Side-chain changes in a minibinder against an Lrp/AsnC family regulator

The target was an Lrp/AsnC family transcriptional regulator from a Candidatus Bathyarchaeota archaeon.

Target sequence: MTYGCVLINVSNGKVAQVLEKVKKIDGVIDAFECFGRFDIVVLIQTSDISELAMLTAEINSIDGVDKTETLVAS

Starting minibinder sequence: DKELKRFLKLVDRRLKKLGFSKKNRKKVKKIVRRVHKRSSKKRFAKNRKTIIGLLKFAEKLQNAGKPMSPKQFIALMEKVFPD

Co-folded model of the target and the binder:
């Protein structure tokens, strides 16, 4: 199993919408609003690093997502 | 500040349960103090919620048998609250 953390910046007024969409994605264990440099923090679990990359690409494609950064737990 | 002192004790307790050394707990607390210094009272209340959320993240990983190392947690804190 591979664990990762995706840090998301969203467009103004889109936090709730993006948060709800992210929570529905397979492999997302938890997601919450963040009050720092990023707007949303997402904890993900996938079978391998390739699946983690695909999941992060899916997050990047959500309407309202401006920027993401991914941290992989080892 | 009495509120900061109480919050730092809570953070320290949770980090100790996560297995953080005294050295690594001091590093995290230094970041918390920096966040407090740079935040208004209202902003710090929100930042406390974020810090708790990050601790819960680390606790979920520990309970799943894949603990986040102290180095990884500190890096996460630095990304969310950069210097």
């Amino acid at each position: 199993m591979t664990y990762g953390c995706v840090l998301i910046n969203v467009s103004n007024g889109k936090v709730a919408q993006v948060l709800e969409k992210v929570k529905k994605i397979d492999g997302v264990i938890d997601a919450f609003e963040c009050f720092g440099r990023f707007d949303i923090v997402v904890l993900i679990q996938t079978s391998d690093i390739s699946e983690l990359a695909m999941l992060t690409a899916e997050i990047n494609s959500i309407d309202g997502v401006d920027k993401t950064e991914t941290l992989v737990a080892s | 500040d009495k509120e900061l002192k109480r919050f730092l004790k809570l953070v320290d307790r949770r980090l100790k349960k996560l297995g953080f050394s005294k050295k690594n707990r001091k590093k995290v607390k230094k970041i918390v103090r920096r966040v407090h210094k740079r935040s208004s009272k209202k902003r710090f209340a929100k930042n406390r919620k974020t810090i708790i959320g990050l601790l819960k993240f680390a606790e979920k990983l520990q309970n799943a048998g894949k603990p986040m190392s102290p180095k990884q947690f500190i890096a996460l804190m630095e990304k969310v609250f950069p210097d």

All structures and binding outcomes here were predicted by computer, and none was measured.

Within the binder, the T50I change sharply decreased predicted affinity for the target. In the parent, meaning the best design so far, Thr50 of helix 3 lay against target Cys34 and hydrogen-bonded to the backbone of target Phe35. Isoleucine lacks the hydroxyl for such a bond, but the mutant could not be placed reliably on the target, so the cause stayed uncertain.

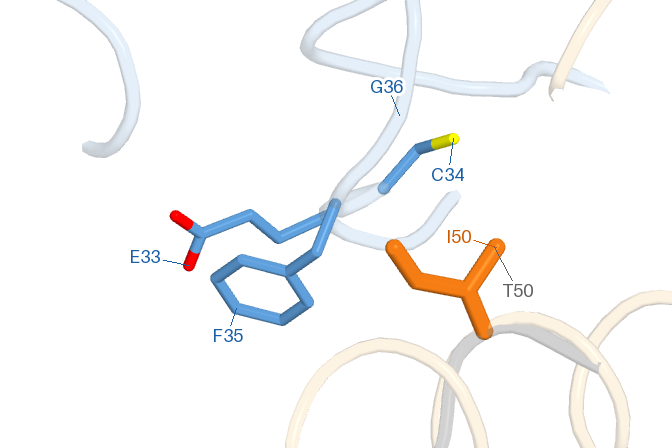
T50I overlaid on the parent's pose, with the old side chain in gray, the new one in orange, and target Glu33, Cys34, Phe35 and Gly36 in blue. Dashes in these pictures mark polar contacts in a single prediction; the description keeps to bonds found in a majority of the models.

In the model, T50Y appeared to compromise binding severely. Tyrosine kept a hydroxyl, but on a long, rigid side chain that may have been unable to reproduce threonine's bond to target Phe35. Again no dependable pose emerged.

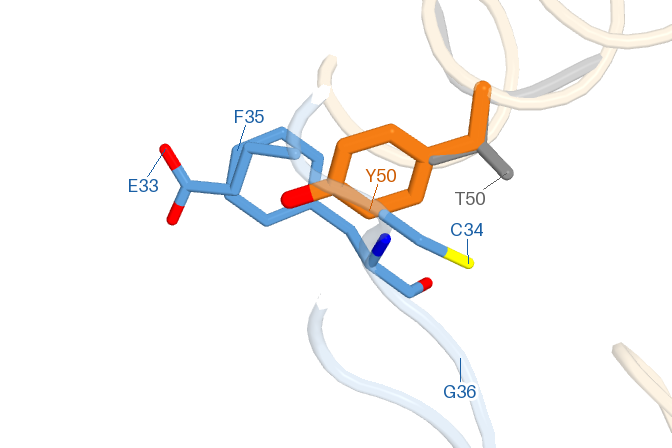
T50Y overlaid on the parent's pose, near target Cys34 and Phe35.

Introducing L61F was predicted to leave binding intact. Leu61 in the binder's helix 3 touched target Tyr3 and Leu43, and phenylalanine kept both while reaching target Cys5. The wider nonpolar contact brought no clear benefit, and leucine stayed.

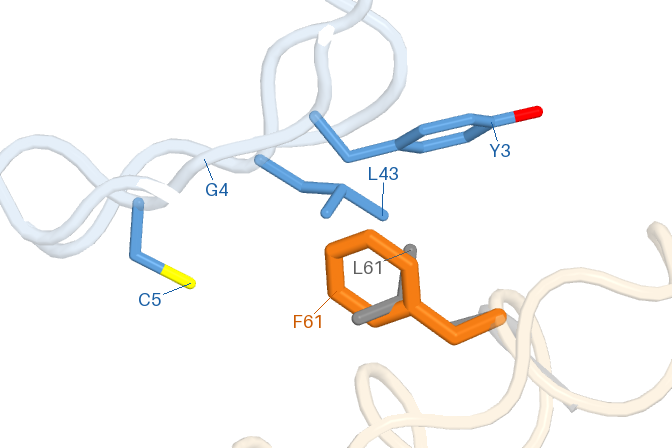
L61F beside target Tyr3, Cys5 and Leu43.

With R43E, the mutant ranked far above the parent in predicted binding and replaced it. Arg43 in helix 3 had no steady partner on the target, whereas glutamate rested against target Phe35. Nearby, binder Lys46 gained a salt bridge to target Glu33, and binder Asn47 packed against Phe35 and hydrogen-bonded to its backbone. The binder gave up the Thr50 bond to that backbone, the Leu54 contact with target Val41 and the Lys60 salt bridge to target Asp30. The benefit may have come from this broader rearrangement, since glutamate formed no salt bridge to the target itself.

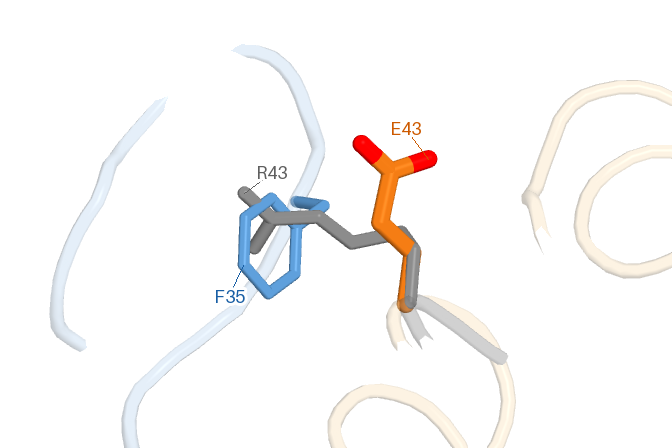
R43E beside target Phe35, with the old binder overlaid on the new pose.

The K60I change did not appreciably alter predicted affinity and was not kept. In helix 3, isoleucine lay against target Tyr3 and Ile29 just as lysine had, suggesting that lysine's hydrocarbon stem mattered more here than its charge.

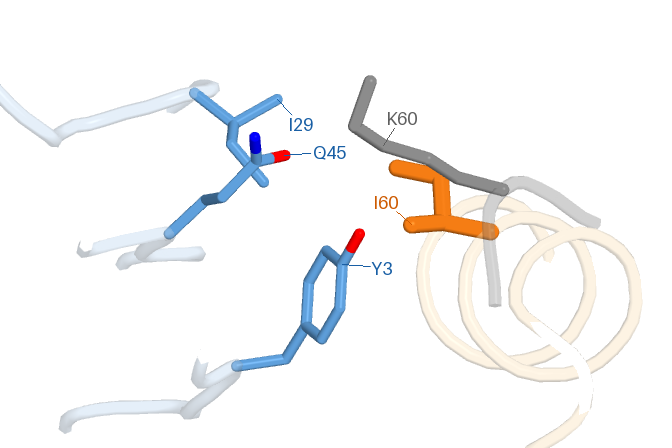
K60I near target Tyr3, Ile29 and Gln45.

K60Y appeared to weaken modelled binding greatly. Tyrosine still touched target Ile29, but both it and binder Lys66 were out of contact with target Tyr3. Isoleucine had also cost the Lys66 contact, so the likelier explanation was that position 60 itself no longer covered Tyr3.

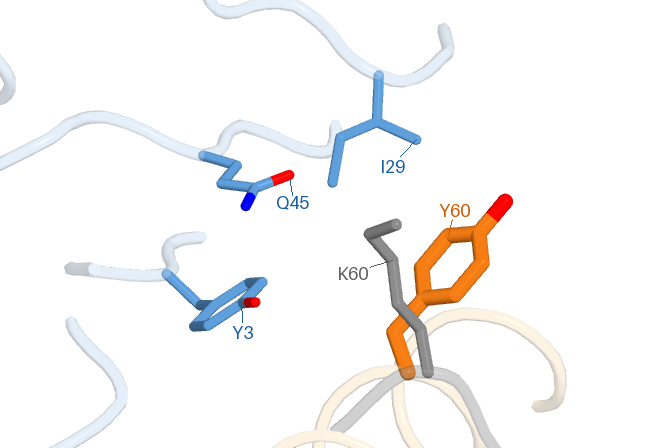
K60Y near target Tyr3, Ile29 and Gln45.

Introducing T50V raised predicted binding, and this mutant, which also carried R43E, became the parent. Binder Thr50 had by then settled against target Phe32, Cys34 and Val41, with a hydrogen bond to the backbone of target Glu33. Valine, similar in shape but with a methyl replacing the hydroxyl, kept the packing without the bond. This nonpolar patch probably suited a compact, wholly nonpolar side chain better.

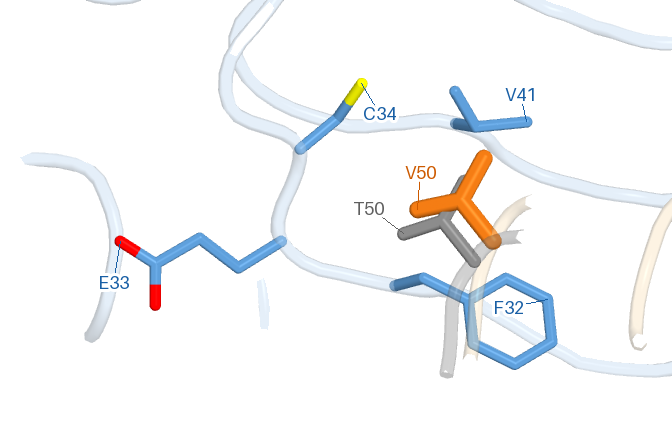
T50V among target Phe32, Glu33, Cys34 and Val41.

With F57W, the binder ranked alongside the parent in predicted binding. Phe57 in helix 3 covered target Tyr3, Gly4, Ile29 and Leu43. The larger tryptophan exchanged Ile29 for target Cys5 and Ala73, apparently an even trade, and phenylalanine stayed.

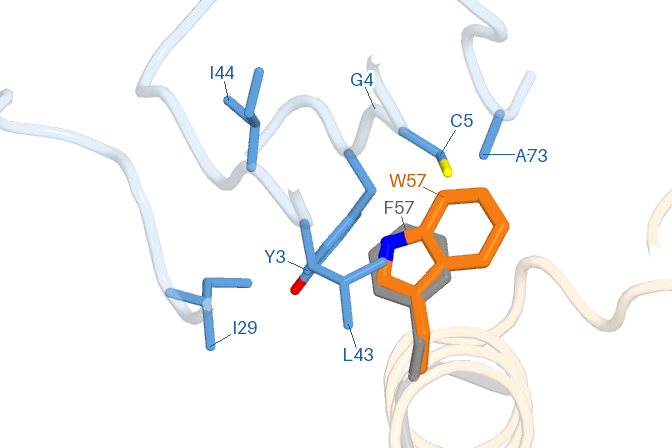
F57W with target Tyr3, Gly4, Cys5, Ile29, Leu43 and Ala73.

Within the binder, the L61M change left predicted affinity about the same and was set aside. Flexible methionine preserved leucine's contact with target Tyr3 and extended to target Ala73, but the extra reach seemed to count for little.

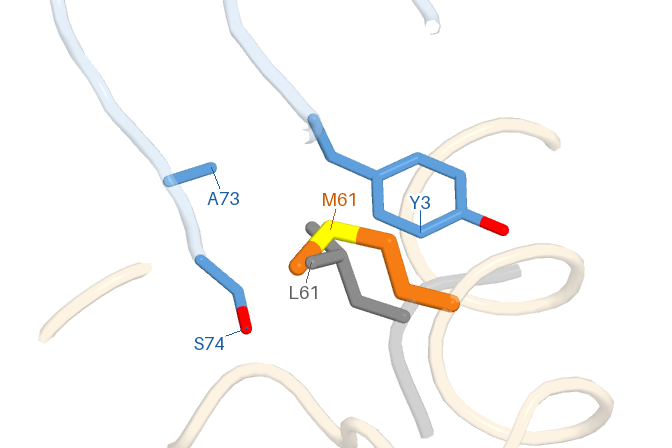
L61M near target Tyr3, Ala73 and Ser74.

By the calculation, F81N appeared to compromise binding. Phe81, in the binder's terminal loop, had rested on target Cys34 and Gly36, while the small, polar asparagine only grazed target Phe35 and Gly36. Binder Glu43 and Asn47 also lost their respective packing and hydrogen bond with Phe35, and binder Lys46 lost its salt bridge. The ring may therefore have helped seat helix 3 as well.

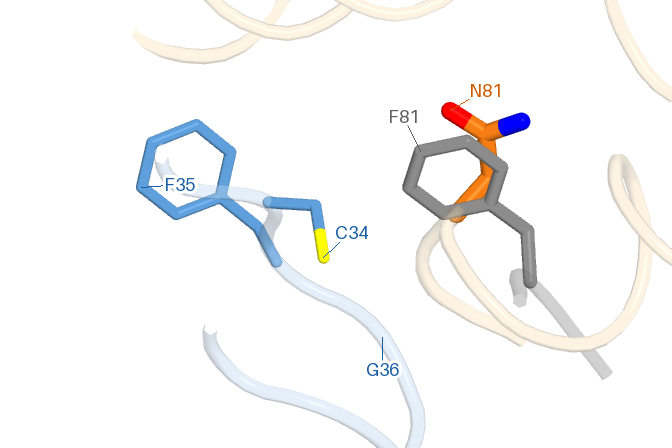
F81N beside target Cys34, Phe35 and Gly36.

Introducing L61F into the current parent lowered predicted binding steeply. Phenylalanine touched target Tyr3 as leucine had, but binder Lys60 and Ala64 lost contact with that tyrosine, and binder Lys66 lost its hydrogen bond to the backbone of target Met1. The rigid ring may have displaced its neighbors in this arrangement. The same change had been neutral in the starting design, showing that a result need not transfer between parents.

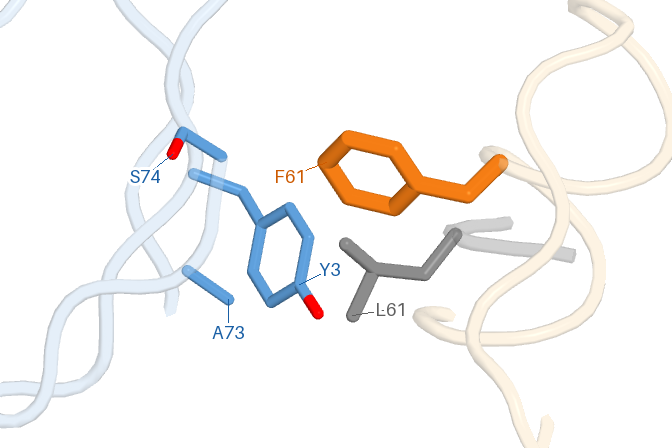
L61F near target Tyr3, Ala73 and Ser74.

With V80F, the mutant fell far below the parent in computed binding. Val80 in the binder's helix 4 touched target Leu7 and shared a backbone-to-backbone hydrogen bond with target Arg37. Such a close approach may have left no room for a ring, though there was no trustworthy pose to confirm it.

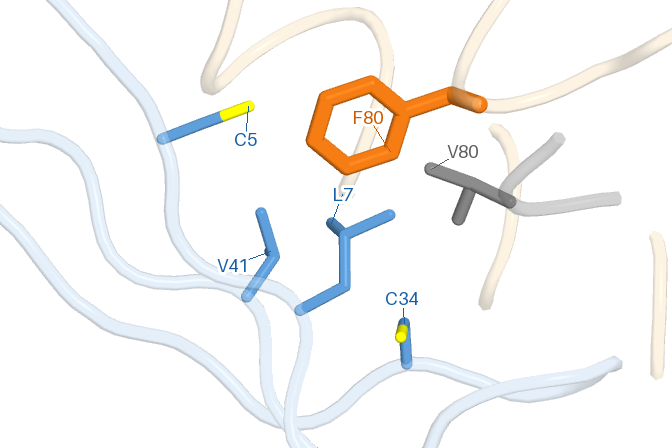
V80F with target Cys5, Leu7, Cys34 and Val41.

The V50W change made no clear difference to predicted affinity, so valine stayed. Tryptophan met the same target residues, Phe32, Cys34 and Val41, while contacts elsewhere shifted. Bulk alone thus could not explain the earlier losses with isoleucine and tyrosine. Those were made before R43E, when the binder may have depended on Thr50 for the bond to target Phe35 that binder Asn47 later supplied.

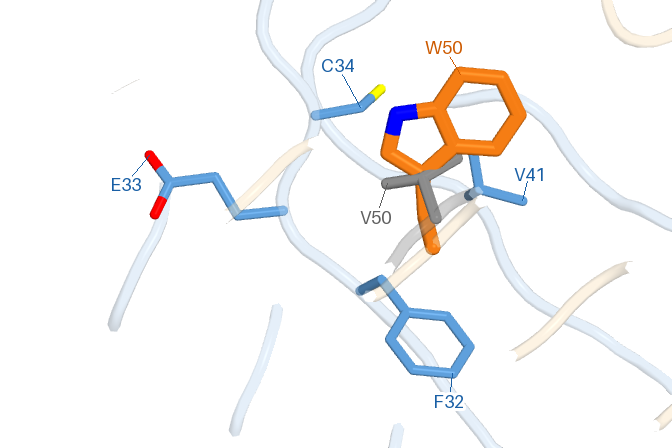
V50W among target Phe32, Glu33, Cys34 and Val41.

F57H appeared neutral in the model and was not adopted. Histidine retained target Tyr3, Gly4 and Leu43 but lost Ile29. Together with the tryptophan result, this suggested that flat rings of different sizes could serve here.

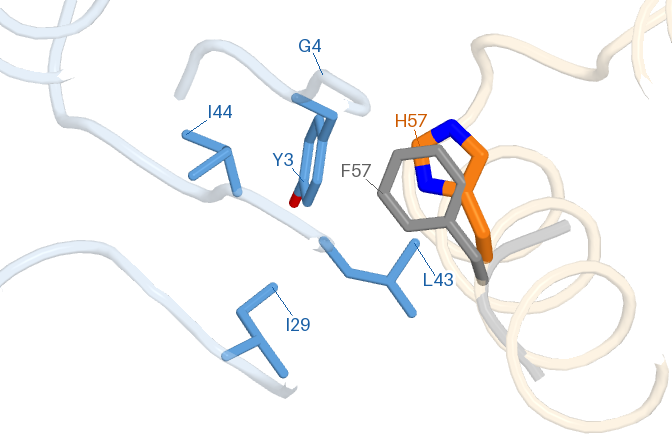
F57H with target Tyr3, Gly4, Ile29 and Leu43.

Introducing N47M was predicted to lower binding drastically. The amide of Asn47, in the binder's helix 3, had hydrogen-bonded to the backbone of target Phe35, a role methionine is ill equipped to fill. Losing that bond was a plausible cause, although the mutant's placement was too uncertain to tell.

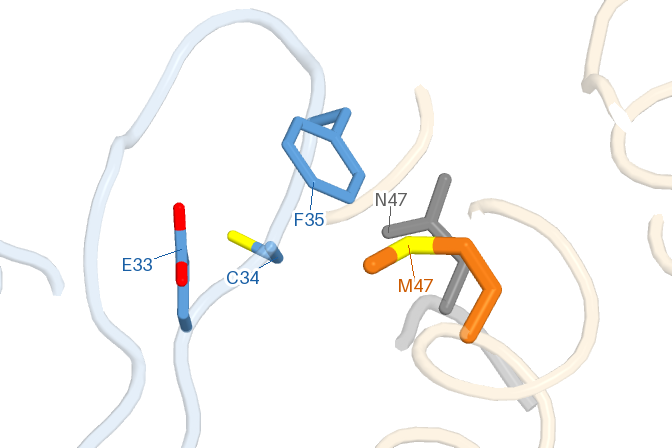
N47M near target Glu33, Cys34 and Phe35.

With E43Q, the binder ranked level with the parent in predicted binding, and glutamate was retained. Glutamine, of nearly the same shape but uncharged, lay against target Phe35 too. The negative charge therefore seemed dispensable.

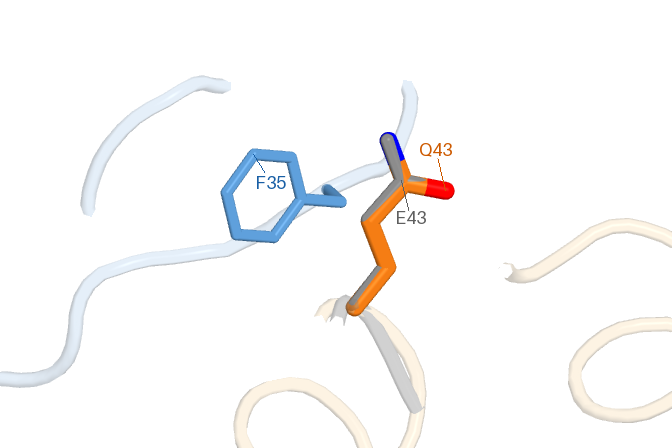
E43Q beside target Phe35.

Within the binder, the E43G change greatly decreased expected affinity. Glycine scarcely reached target Phe35, while binder Val80 lost its backbone bond to target Arg37 and binder Phe81 left target Gly36. Given the arginine and glutamine results, position 43 seemed to need a medium-length side chain without positive charge. Glycine may also have loosened the helix.

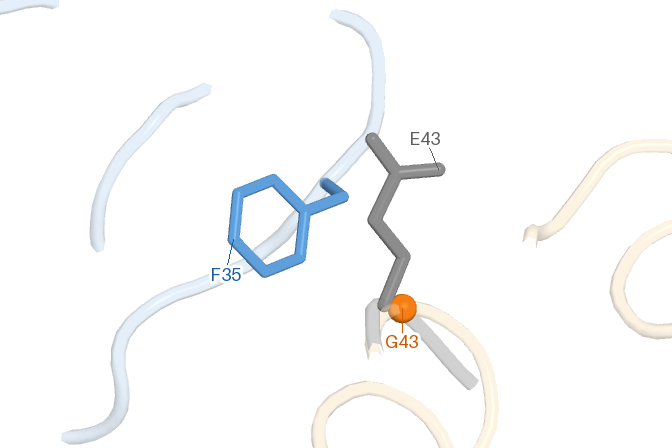
E43G beside target Phe35.

K66M appeared neutral for computed binding and was not carried forward. Lys66, in a binder loop, had touched target Ser74 and hydrogen-bonded to the backbone of target Met1. Methionine kept Ser74 and added nonpolar contact with target Tyr3, which perhaps offset the lost bond.

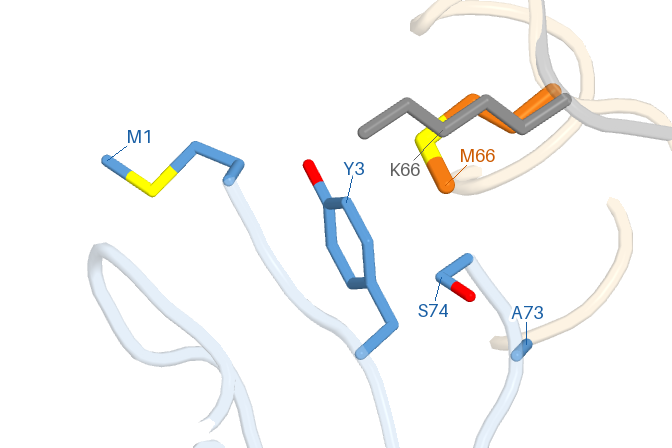
K66M near target Met1, Tyr3 and Ser74.

Introducing L54Y left predicted binding essentially intact, and the parent stood. Leu54 in the binder's helix 3 only brushed target Val41 and Leu43, whereas the longer tyrosine packed against both. The contacts did not explain why this closer fit brought no gain.

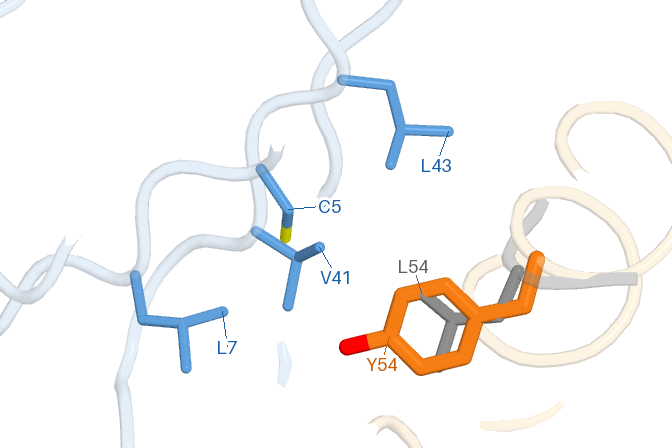
L54Y with target Cys5, Leu7, Val41 and Leu43.

The best design overall carried R43E and T50V. It ranked far above the starting design in predicted binding, with a confidently modelled interface.

Final sequence: DKELKRFLKLVDRRLKKLGFSKKNRKKVKKIVRRVHKRSSKKEFAKNRKVIIGLLKFAEKLQNAGKPMSPKQFIALMEKVFPD

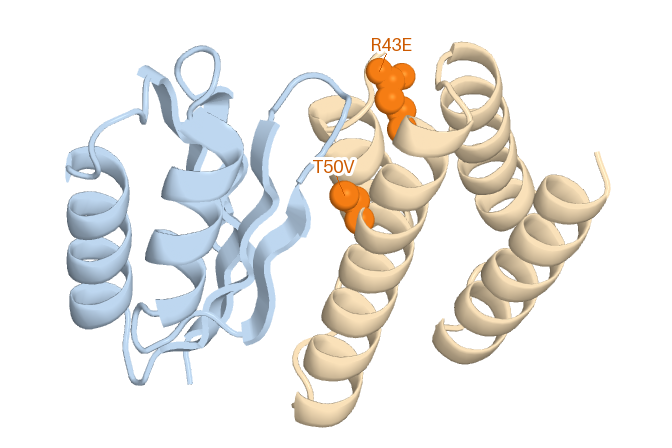
The final complex, with the target in pale blue, the binder in pale orange, and the R43E and T50V side chains as orange spheres.

Taken together, the predictions favored a binder that held the target's Phe32 to Arg37 stretch closely. On helix 3, that meant glutamate or glutamine at position 43 against target Phe35, Asn47 bonded to the same residue's backbone, and Lys46 paired with target Glu33, though Lys46 was never varied. With those in place, valine was the preferred side chain at binder position 50, against target Phe32, Cys34 and Val41. Near the binder's end, the predictions favored compact Val80 by target Leu7 and Arg37, and aromatic Phe81 over target Cys34 and Gly36.

Around target Tyr3 and Leu43, the model accepted several side chains but rewarded no replacement. The binder could carry leucine or tyrosine at 54, a flat ring at 57, lysine or isoleucine at 60, leucine or methionine at 61, and lysine or methionine at 66. The predictions argued against arginine or glycine at 43, methionine at 47, asparagine at 81, and isoleucine or tyrosine at 50 in the starting design. They also disfavored tyrosine at 60 and phenylalanine at 61 or 80 in the improved designs.